An arginine on a helix of Burkholderiales lysozyme stands at the center of this binding site, a long, positively charged side chain among leucines, alanines and threonines. The binder facing it has 63 residues and two helices. All structures and binding effects described here are computed predictions, not measurements.

The target sequence: MKQQRVSAAGSDLIESFEDDRLEAYPDPATGGAPWTIGRGHTGPDVRPGLKITQAQSDSLFSQDLAARENIINGLDLELTQGQFDALVSFVFNVGTGKPGVKDGLVYLRSGGPSTLLRMLRAKNYAGAADQFPLWNKANGKPMTGLTRRRLAERALFLKAS

The starting binder: QLEDLYEVTKIFRNFIEKNREKRRERLAAGKDDDDEDPDAYTLKDSEADEKILELIIKMYLND

Predicted structure:
């Protein structure tokens, strides 16, 4: 079982997509929970009024990145470094999904795996790359920011080495 | 190597150009970057995309 870690370049790309906020801020859609801090960090530890230092933000990012690395490594896939970095970036943003609730890399609302994951398991890397741009919607609407991220991730995924 | 870099960056460059064209059309129609459309492509978005393109190129040139 191969255990990979995101390259420095992959980490730089992931950071390019995330604001780094040192004070907790609310979800714009709800006006409240879930609250976010650092580089996209959410969880029960994030409450209104929470403030962190830059060092704490960096530590949260490292922990959040490691959690996603563990997820991708746990899928037991054969991946180049670029493919690994792209998938970690993808799952960092999109998540693993939850049956009955939301689509993600591992589970669709229907309960089965995403087409992206199915193609990875079949070692159809060209097909997997073509799936990235399809994950560009918020509330059913294509978003330019998500399209940007998916295309950048696809570009990294296609890197030969 | 260079051929791979060209092909990969071409798709992202086309994304950038398509959005810059949309922005030009918006500006010609009298709208601006302060429009309430949260998905409107702004000058800030264009600058961020150039930075991301540079990161992609850097990744391809580094092993």
């Amino acid at each position: 079982m191969k255990q990979q870690r995101v390259s420095a370049a992959g980490s730089d790309l992931i950071e390019s997509f995330e604001d780094d906020r040192l004070e907790a801020y609310p979800d714009p859609a709800t006006g409240g929970a879930p609250w976010t801090i650092g580089r996209g960090h959410t969880g029960p530890d994030v409450r209104p009024g929470l403030k962190i230092t830059q060092a704490q933000s960096d530590s949260l990012f490292s922990q959040d990145l490691a959690a996603r690395e563990n997820i991708i490594n746990g899928l037991d896939l054969e991946l180049t470094q670029g493919q690994f970095d792209a998938l970690v970036s993808f799952v960092f943003n999109v998540g693993t999904g939850k049956p009955g609730v939301k689509d993600g890399l591992v589970y669709l609302r229907s309960g089965g795996p995403s087409t992206l994951l199915r193609m990875l398991r079949a070692k159809n890397y060209a097909g997997a790359a073509d799936q990235f741009p399809l994950w560009n919607k918020a509330n059913g609407k294509p978003m330019t920011g998500l399209t940007r991220r998916r295309l950048a991730e696809r570009a990294l995924f296609l890197k030969a080495s | 190597q260079l051929e791979d870099l060209y092909e990969v960056t071409k798709i992202f460059r086309n994304f950038i150009e398509k959005n810059r064209e949309k922005r030009r059309e918006r500006l010609a129609a009298g709208k601006d970057d302060d429009d309430e459309d949260p998905d409107a492509y702004t000058l800030k978005d264009s600058e961020a995309d150039e930075k991301i393109l540079e990161l992609i190129i850097k990744m391809y040139l580094n092993d």

That arginine is the target's Arg148. Each design is made from, and compared with, the current lead, initially the starting binder.

What does D49K do to the binder's affinity for the target? It lowers predicted affinity sharply. Asp49, on the binder's second helix, forms a salt bridge with target Arg148. With lysine there, the binder has no reliable placement, plausibly because repulsion replaces attraction.

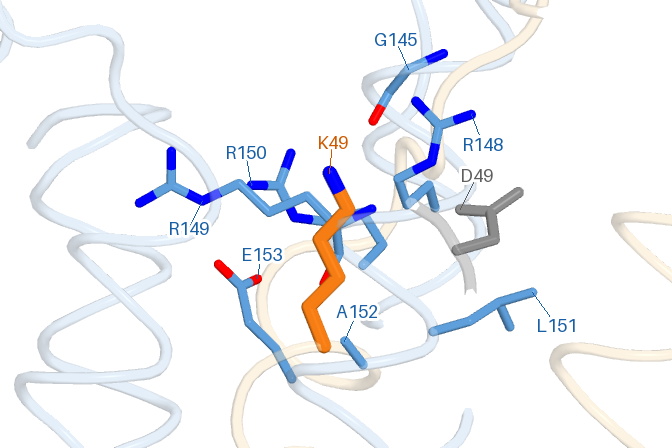
D49K is overlaid on the earlier pose near target Arg148, with the old side chain gray, the new one orange and target residues blue. Dashes in these pictures mark polar contacts in a single prediction; some don't hold up in repeat predictions, and the text doesn't count them.

Suppose someone swaps in Y60W: is that an upgrade for binding? No, a predicted downgrade. The binder's second-helix Tyr60 hydrogen-bonds to the target backbone at Ala155 and Lys159. The bulkier tryptophan reaches target Leu158 but gives up the bond to Lys159, which may explain the cost. Binder Asp39 also stops packing against target Thr144.

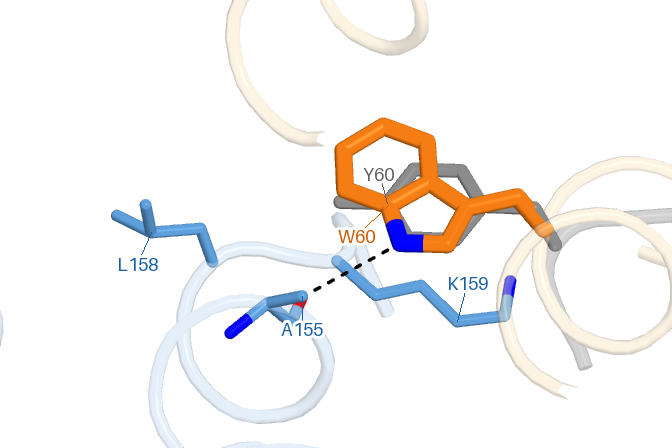
Y60W is shown with target Ala155, Leu158 and Lys159.

After A28R+A48K, does the binder bind more or less avidly? Much more avidly, by prediction, and this becomes the current lead. Position 28, on the binder's first helix, makes no lasting target contact before or after. On the second helix, Lys48 lies against target Arg148, which alanine did not reach. The added packing may help, but it brings like charges together, so the contacts do not fully explain the gain. Neither substitution can be credited alone.

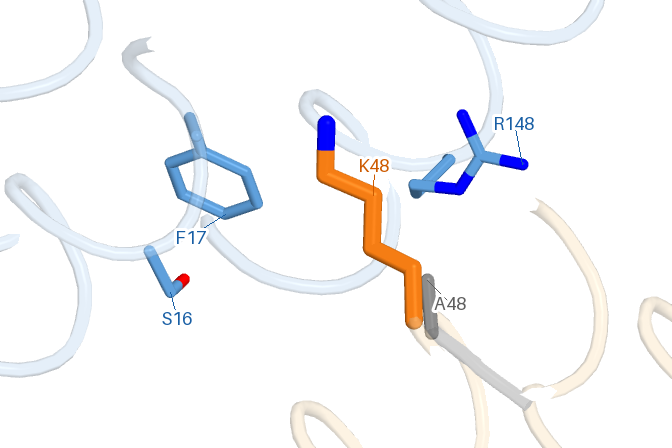
A48K is shown with target Ser16, Phe17 and Arg148.

Is D32T+D37E bad news for binding? Neither good nor bad, the prediction says, so the lead stays. Both positions lie in a binder loop, and neither engages the target consistently with its old or new side chain.

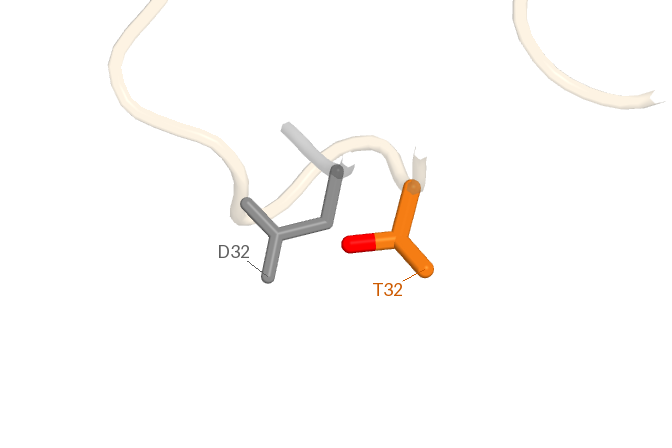
D32T is shown with no target residue near enough to draw.

Does D32T alone hurt binding? No, predicted binding is essentially unchanged, and the substitution is not kept. Removing this loop charge probably matters little because it sits away from the interface.

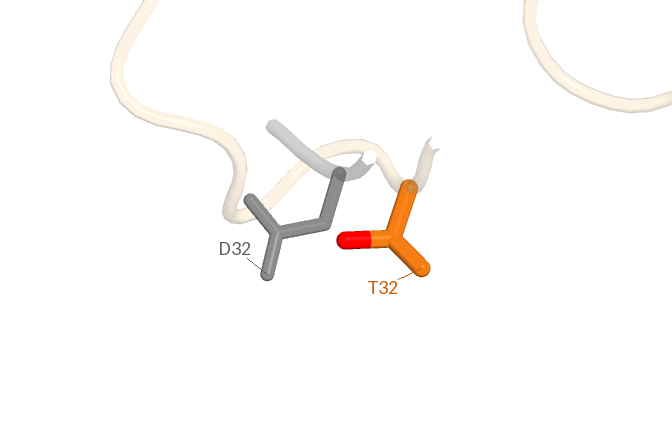
D32T appears without target residues, as none lies close by.

Which word describes the binding consequence of I56A? Decline, and a steep one is predicted. The binder's second-helix Ile56 rests on target Ala152 and Ala155. Such small residues probably need a bulky partner to fill the space above them, and with alanine no dependable complex emerges.

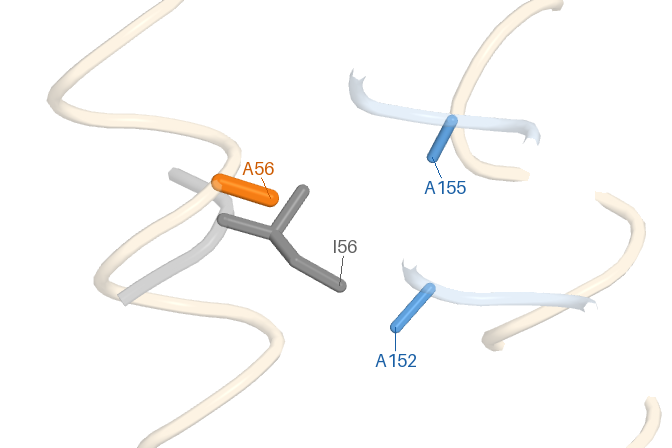
I56A is shown with target Ala152 and Ala155.

What does D49P do to affinity? It greatly lowers the computed affinity, leaving the binding arrangement uncertain. Proline lacks the charge that pairs binder Asp49 with target Arg148, and it may also distort the helix.

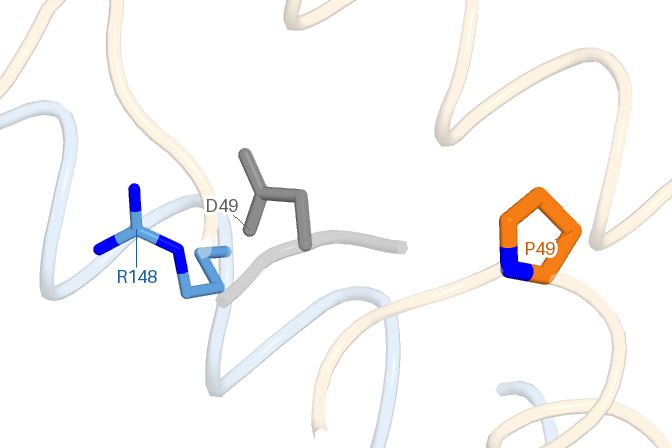
D49P is overlaid on the earlier pose beside target Arg148.

Would swapping in F12Y+D49G be an upgrade? No, a large predicted downgrade, with no trustworthy placement. The binder's first-helix Phe12 nestles against target Arg148, Leu151 and Ala152, where an added hydroxyl may fit poorly. Glycine removes the acid facing Arg148 and tends to loosen helices. Either substitution could be responsible.

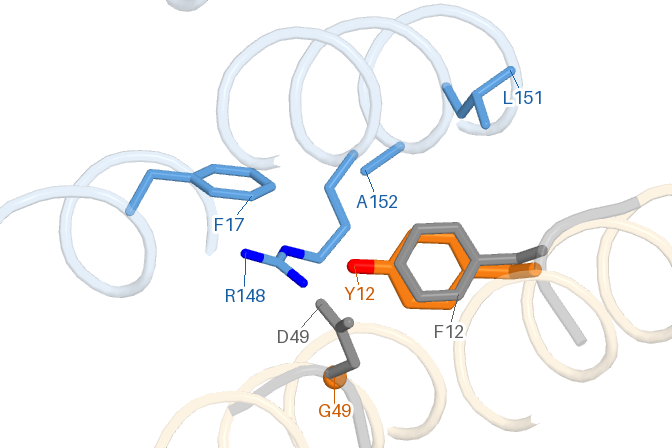
F12Y+D49G is shown with target Phe17, Arg148, Leu151 and Ala152.

After D4E+D49E, is binding more or less avid? Far less avid, as modelled. Binder Glu49 keeps the salt bridge to target Arg148, and first-helix position 4, previously unengaged, gains a hydrogen bond to the backbone of target Ala160. However, binder Ile56 loses touch with target Ala155. The longer acids may shift the fit, but the contacts leave the size and source of the loss unclear.

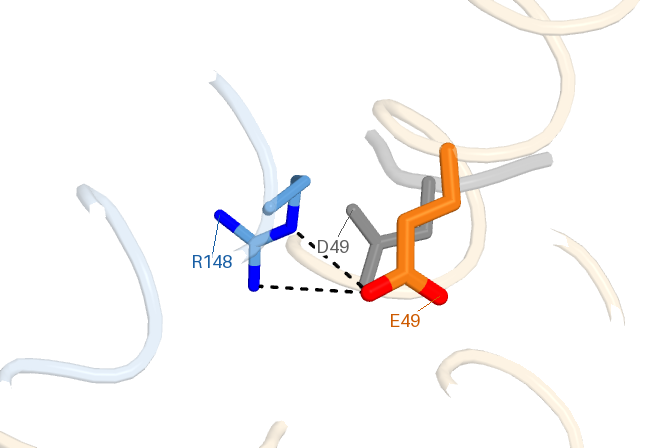
D49E is shown with target Arg148.

May I ask whether F15Q is bad news for binding? Yes, it is predicted to be very bad news. The binder's first-helix Phe15 spans target Thr144, Thr147, Arg148 and Leu151, whereas glutamine reaches only Thr147 and Leu151. Binder Lys48 and Ile52 also leave Arg148. New contacts, including a salt bridge from Lys48 to target Asp19, do not compensate, suggesting that the broad ring helps organize this patch.

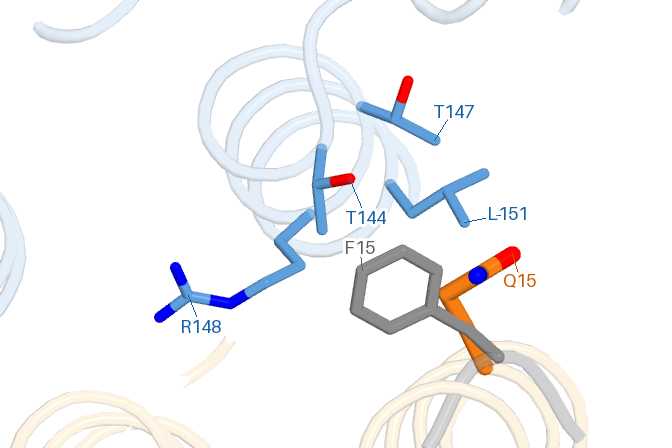
F15Q is shown with target Thr144, Thr147, Arg148 and Leu151.

Does I52M hurt binding? Yes, it hurts predicted binding. The binder's second-helix Ile52 sits against target Phe17 and Arg148. Methionine keeps Phe17 and reaches target Leu13 and Ala152, but lets go of Arg148. Wider reach apparently does not replace isoleucine's fit beside the arginine.

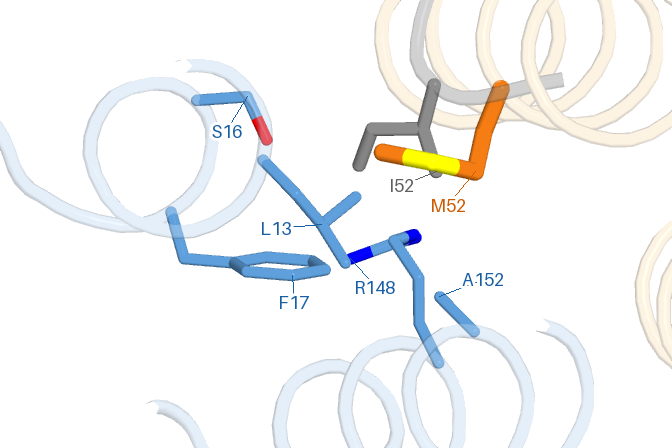
I52M is shown with target Leu13, Phe17, Arg148 and Ala152.

What follows for binding from N19E+I52L? Decline, predicted to be large. On the binder's first helix, Glu19 settles against target Thr144, which asparagine only grazes. Binder Leu52 keeps target Phe17 but, like methionine, trades Arg148 for Ala152. Binder Lys48 also leaves Arg148, and Tyr60 loses its hydrogen bond to target Lys159. Poorer packing around the arginine is a plausible cause, though neither substitution is tested alone.

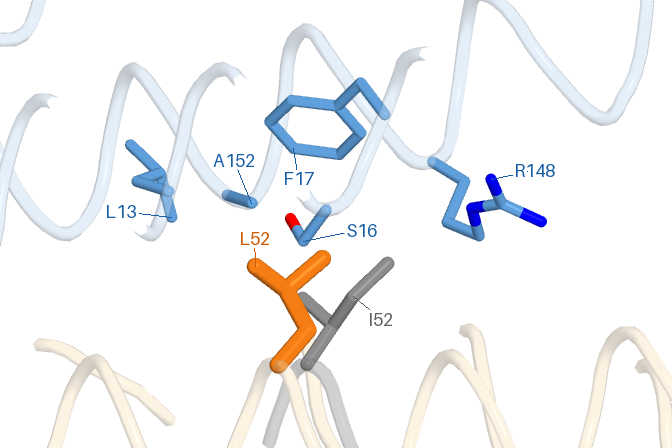
I52L is shown with target Leu13, Phe17, Arg148 and Ala152.

What does F15L+M59D do to affinity? It cuts expected affinity severely, and no convincing complex is found. Leucine offers less surface than binder Phe15 to the patch around target Leu151. Aspartate puts a charge where the binder's second-helix Met59 meets the target's nonpolar Ala9, Leu13 and Leu156. Both may contribute.

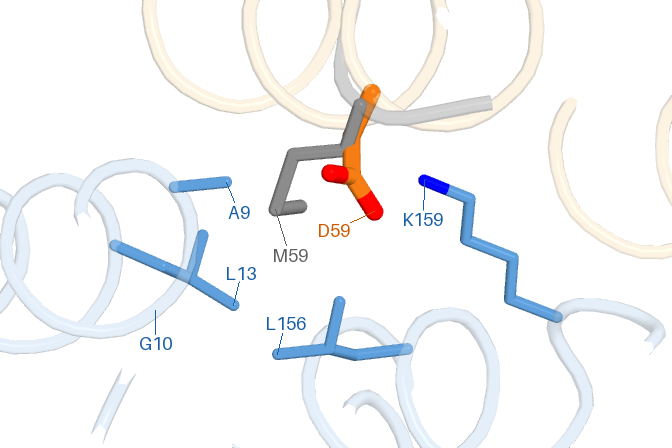
M59D is shown with target Ala9, Leu13, Leu156 and Lys159.

Suppose D49T goes in: is that an upgrade? No, a major downgrade in modelled binding. Binder Thr49 still touches target Arg148, but a neutral hydrogen bond replaces the salt bridge and appears to be a poor substitute. Binder Val8 and Leu55 also lose contact with target Leu158 and Asp12, respectively.

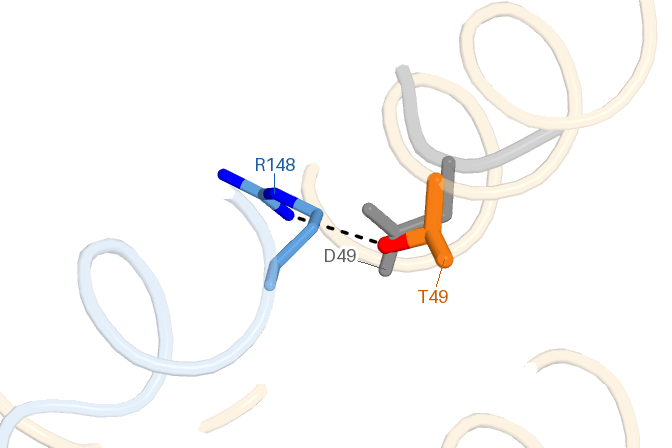
D49T is shown with target Arg148.

After F12H+Y60I, does the binder hold on more or less avidly? Much less avidly, by prediction, and its position becomes uncertain. Histidine brings polarity to the spot where binder Phe12 meets target Leu151 and Ala152. Isoleucine cannot reproduce the side-chain hydrogen bonds from binder Tyr60 to the target backbone. Their effects cannot be separated here.

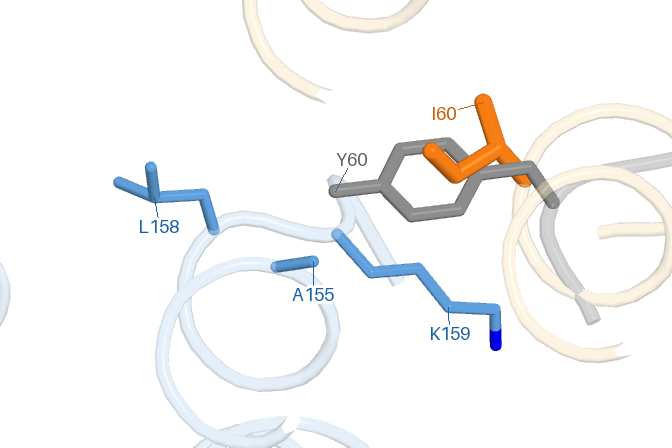
Y60I is shown with target Ala155, Leu158 and Lys159.

Is D49N bad news for binding? Yes, predicted binding is far weaker. Asparagine hydrogen-bonds to target Arg148 but loses the salt bridge and packing, while binder Leu55 parts from target Asp12. Since asparagine nearly matches aspartate in size, the missing charge is the likely cause.

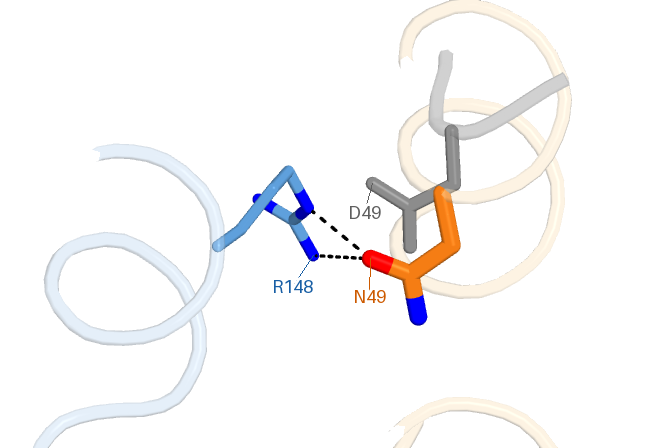
D49N is shown with target Arg148.

Does D4V hurt binding? No, it is predicted to help, and this becomes the current lead. Binder Asp4 has no stable target partner, whereas valine leans on target Leu158, which binder Val8 now releases. A nonpolar side chain probably suits that leucine better than an acid does.

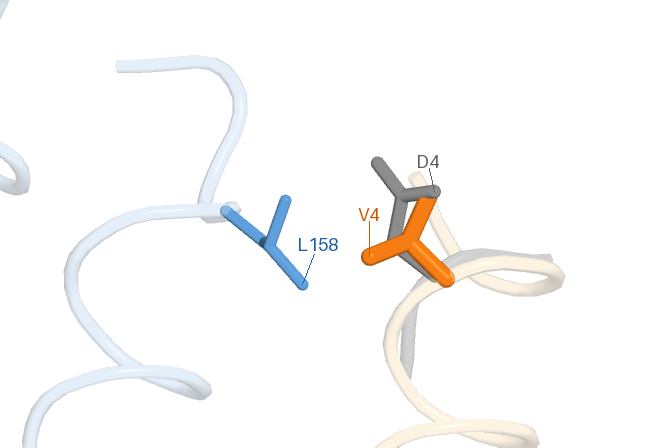
D4V is shown with target Leu158.

The best design overall carries D4V+A28R+A48K and is predicted to bind far better than the start, with a confidently modelled interface.

Its sequence: QLEVLYEVTKIFRNFIEKNREKRRERLRAGKDDDDEDPDAYTLKDSEKDEKILELIIKMYLND

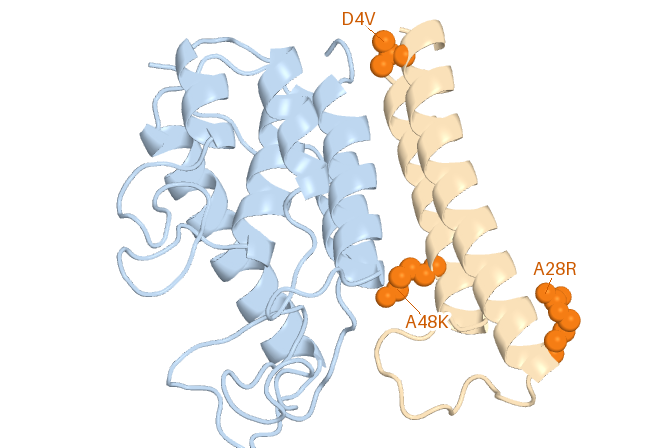
The whole complex shows the target in pale blue and the binder in pale orange, with D4V, A28R and A48K as orange spheres.

The predictions favor a binder that surrounds target Arg148 with both charge and packing. Binder Asp45 and Asp49 supply salt bridges, while Phe12, Phe15 and Ile52 enclose the side chain. Binder Lys48, favored together with Arg28, lies alongside it and, in the best design, also pairs with target Asp19.

Farther out, they favor nonpolar binder residues on nonpolar target surfaces: Val4 on Leu158, Ile56 over Ala152 and Ala155, and Met59 by Ala9 and Leu156. Binder Tyr60 and Asp39 add hydrogen bonds at the edges, although Asp39, like Asp45, is never varied.

The predictions argue against removing the charge at binder position 49, and even glutamate there fares poorly when paired with D4E. They also discourage shrinking Ile56, reshaping Ile52, replacing Tyr60, or putting polar side chains into the binder's hydrophobic face.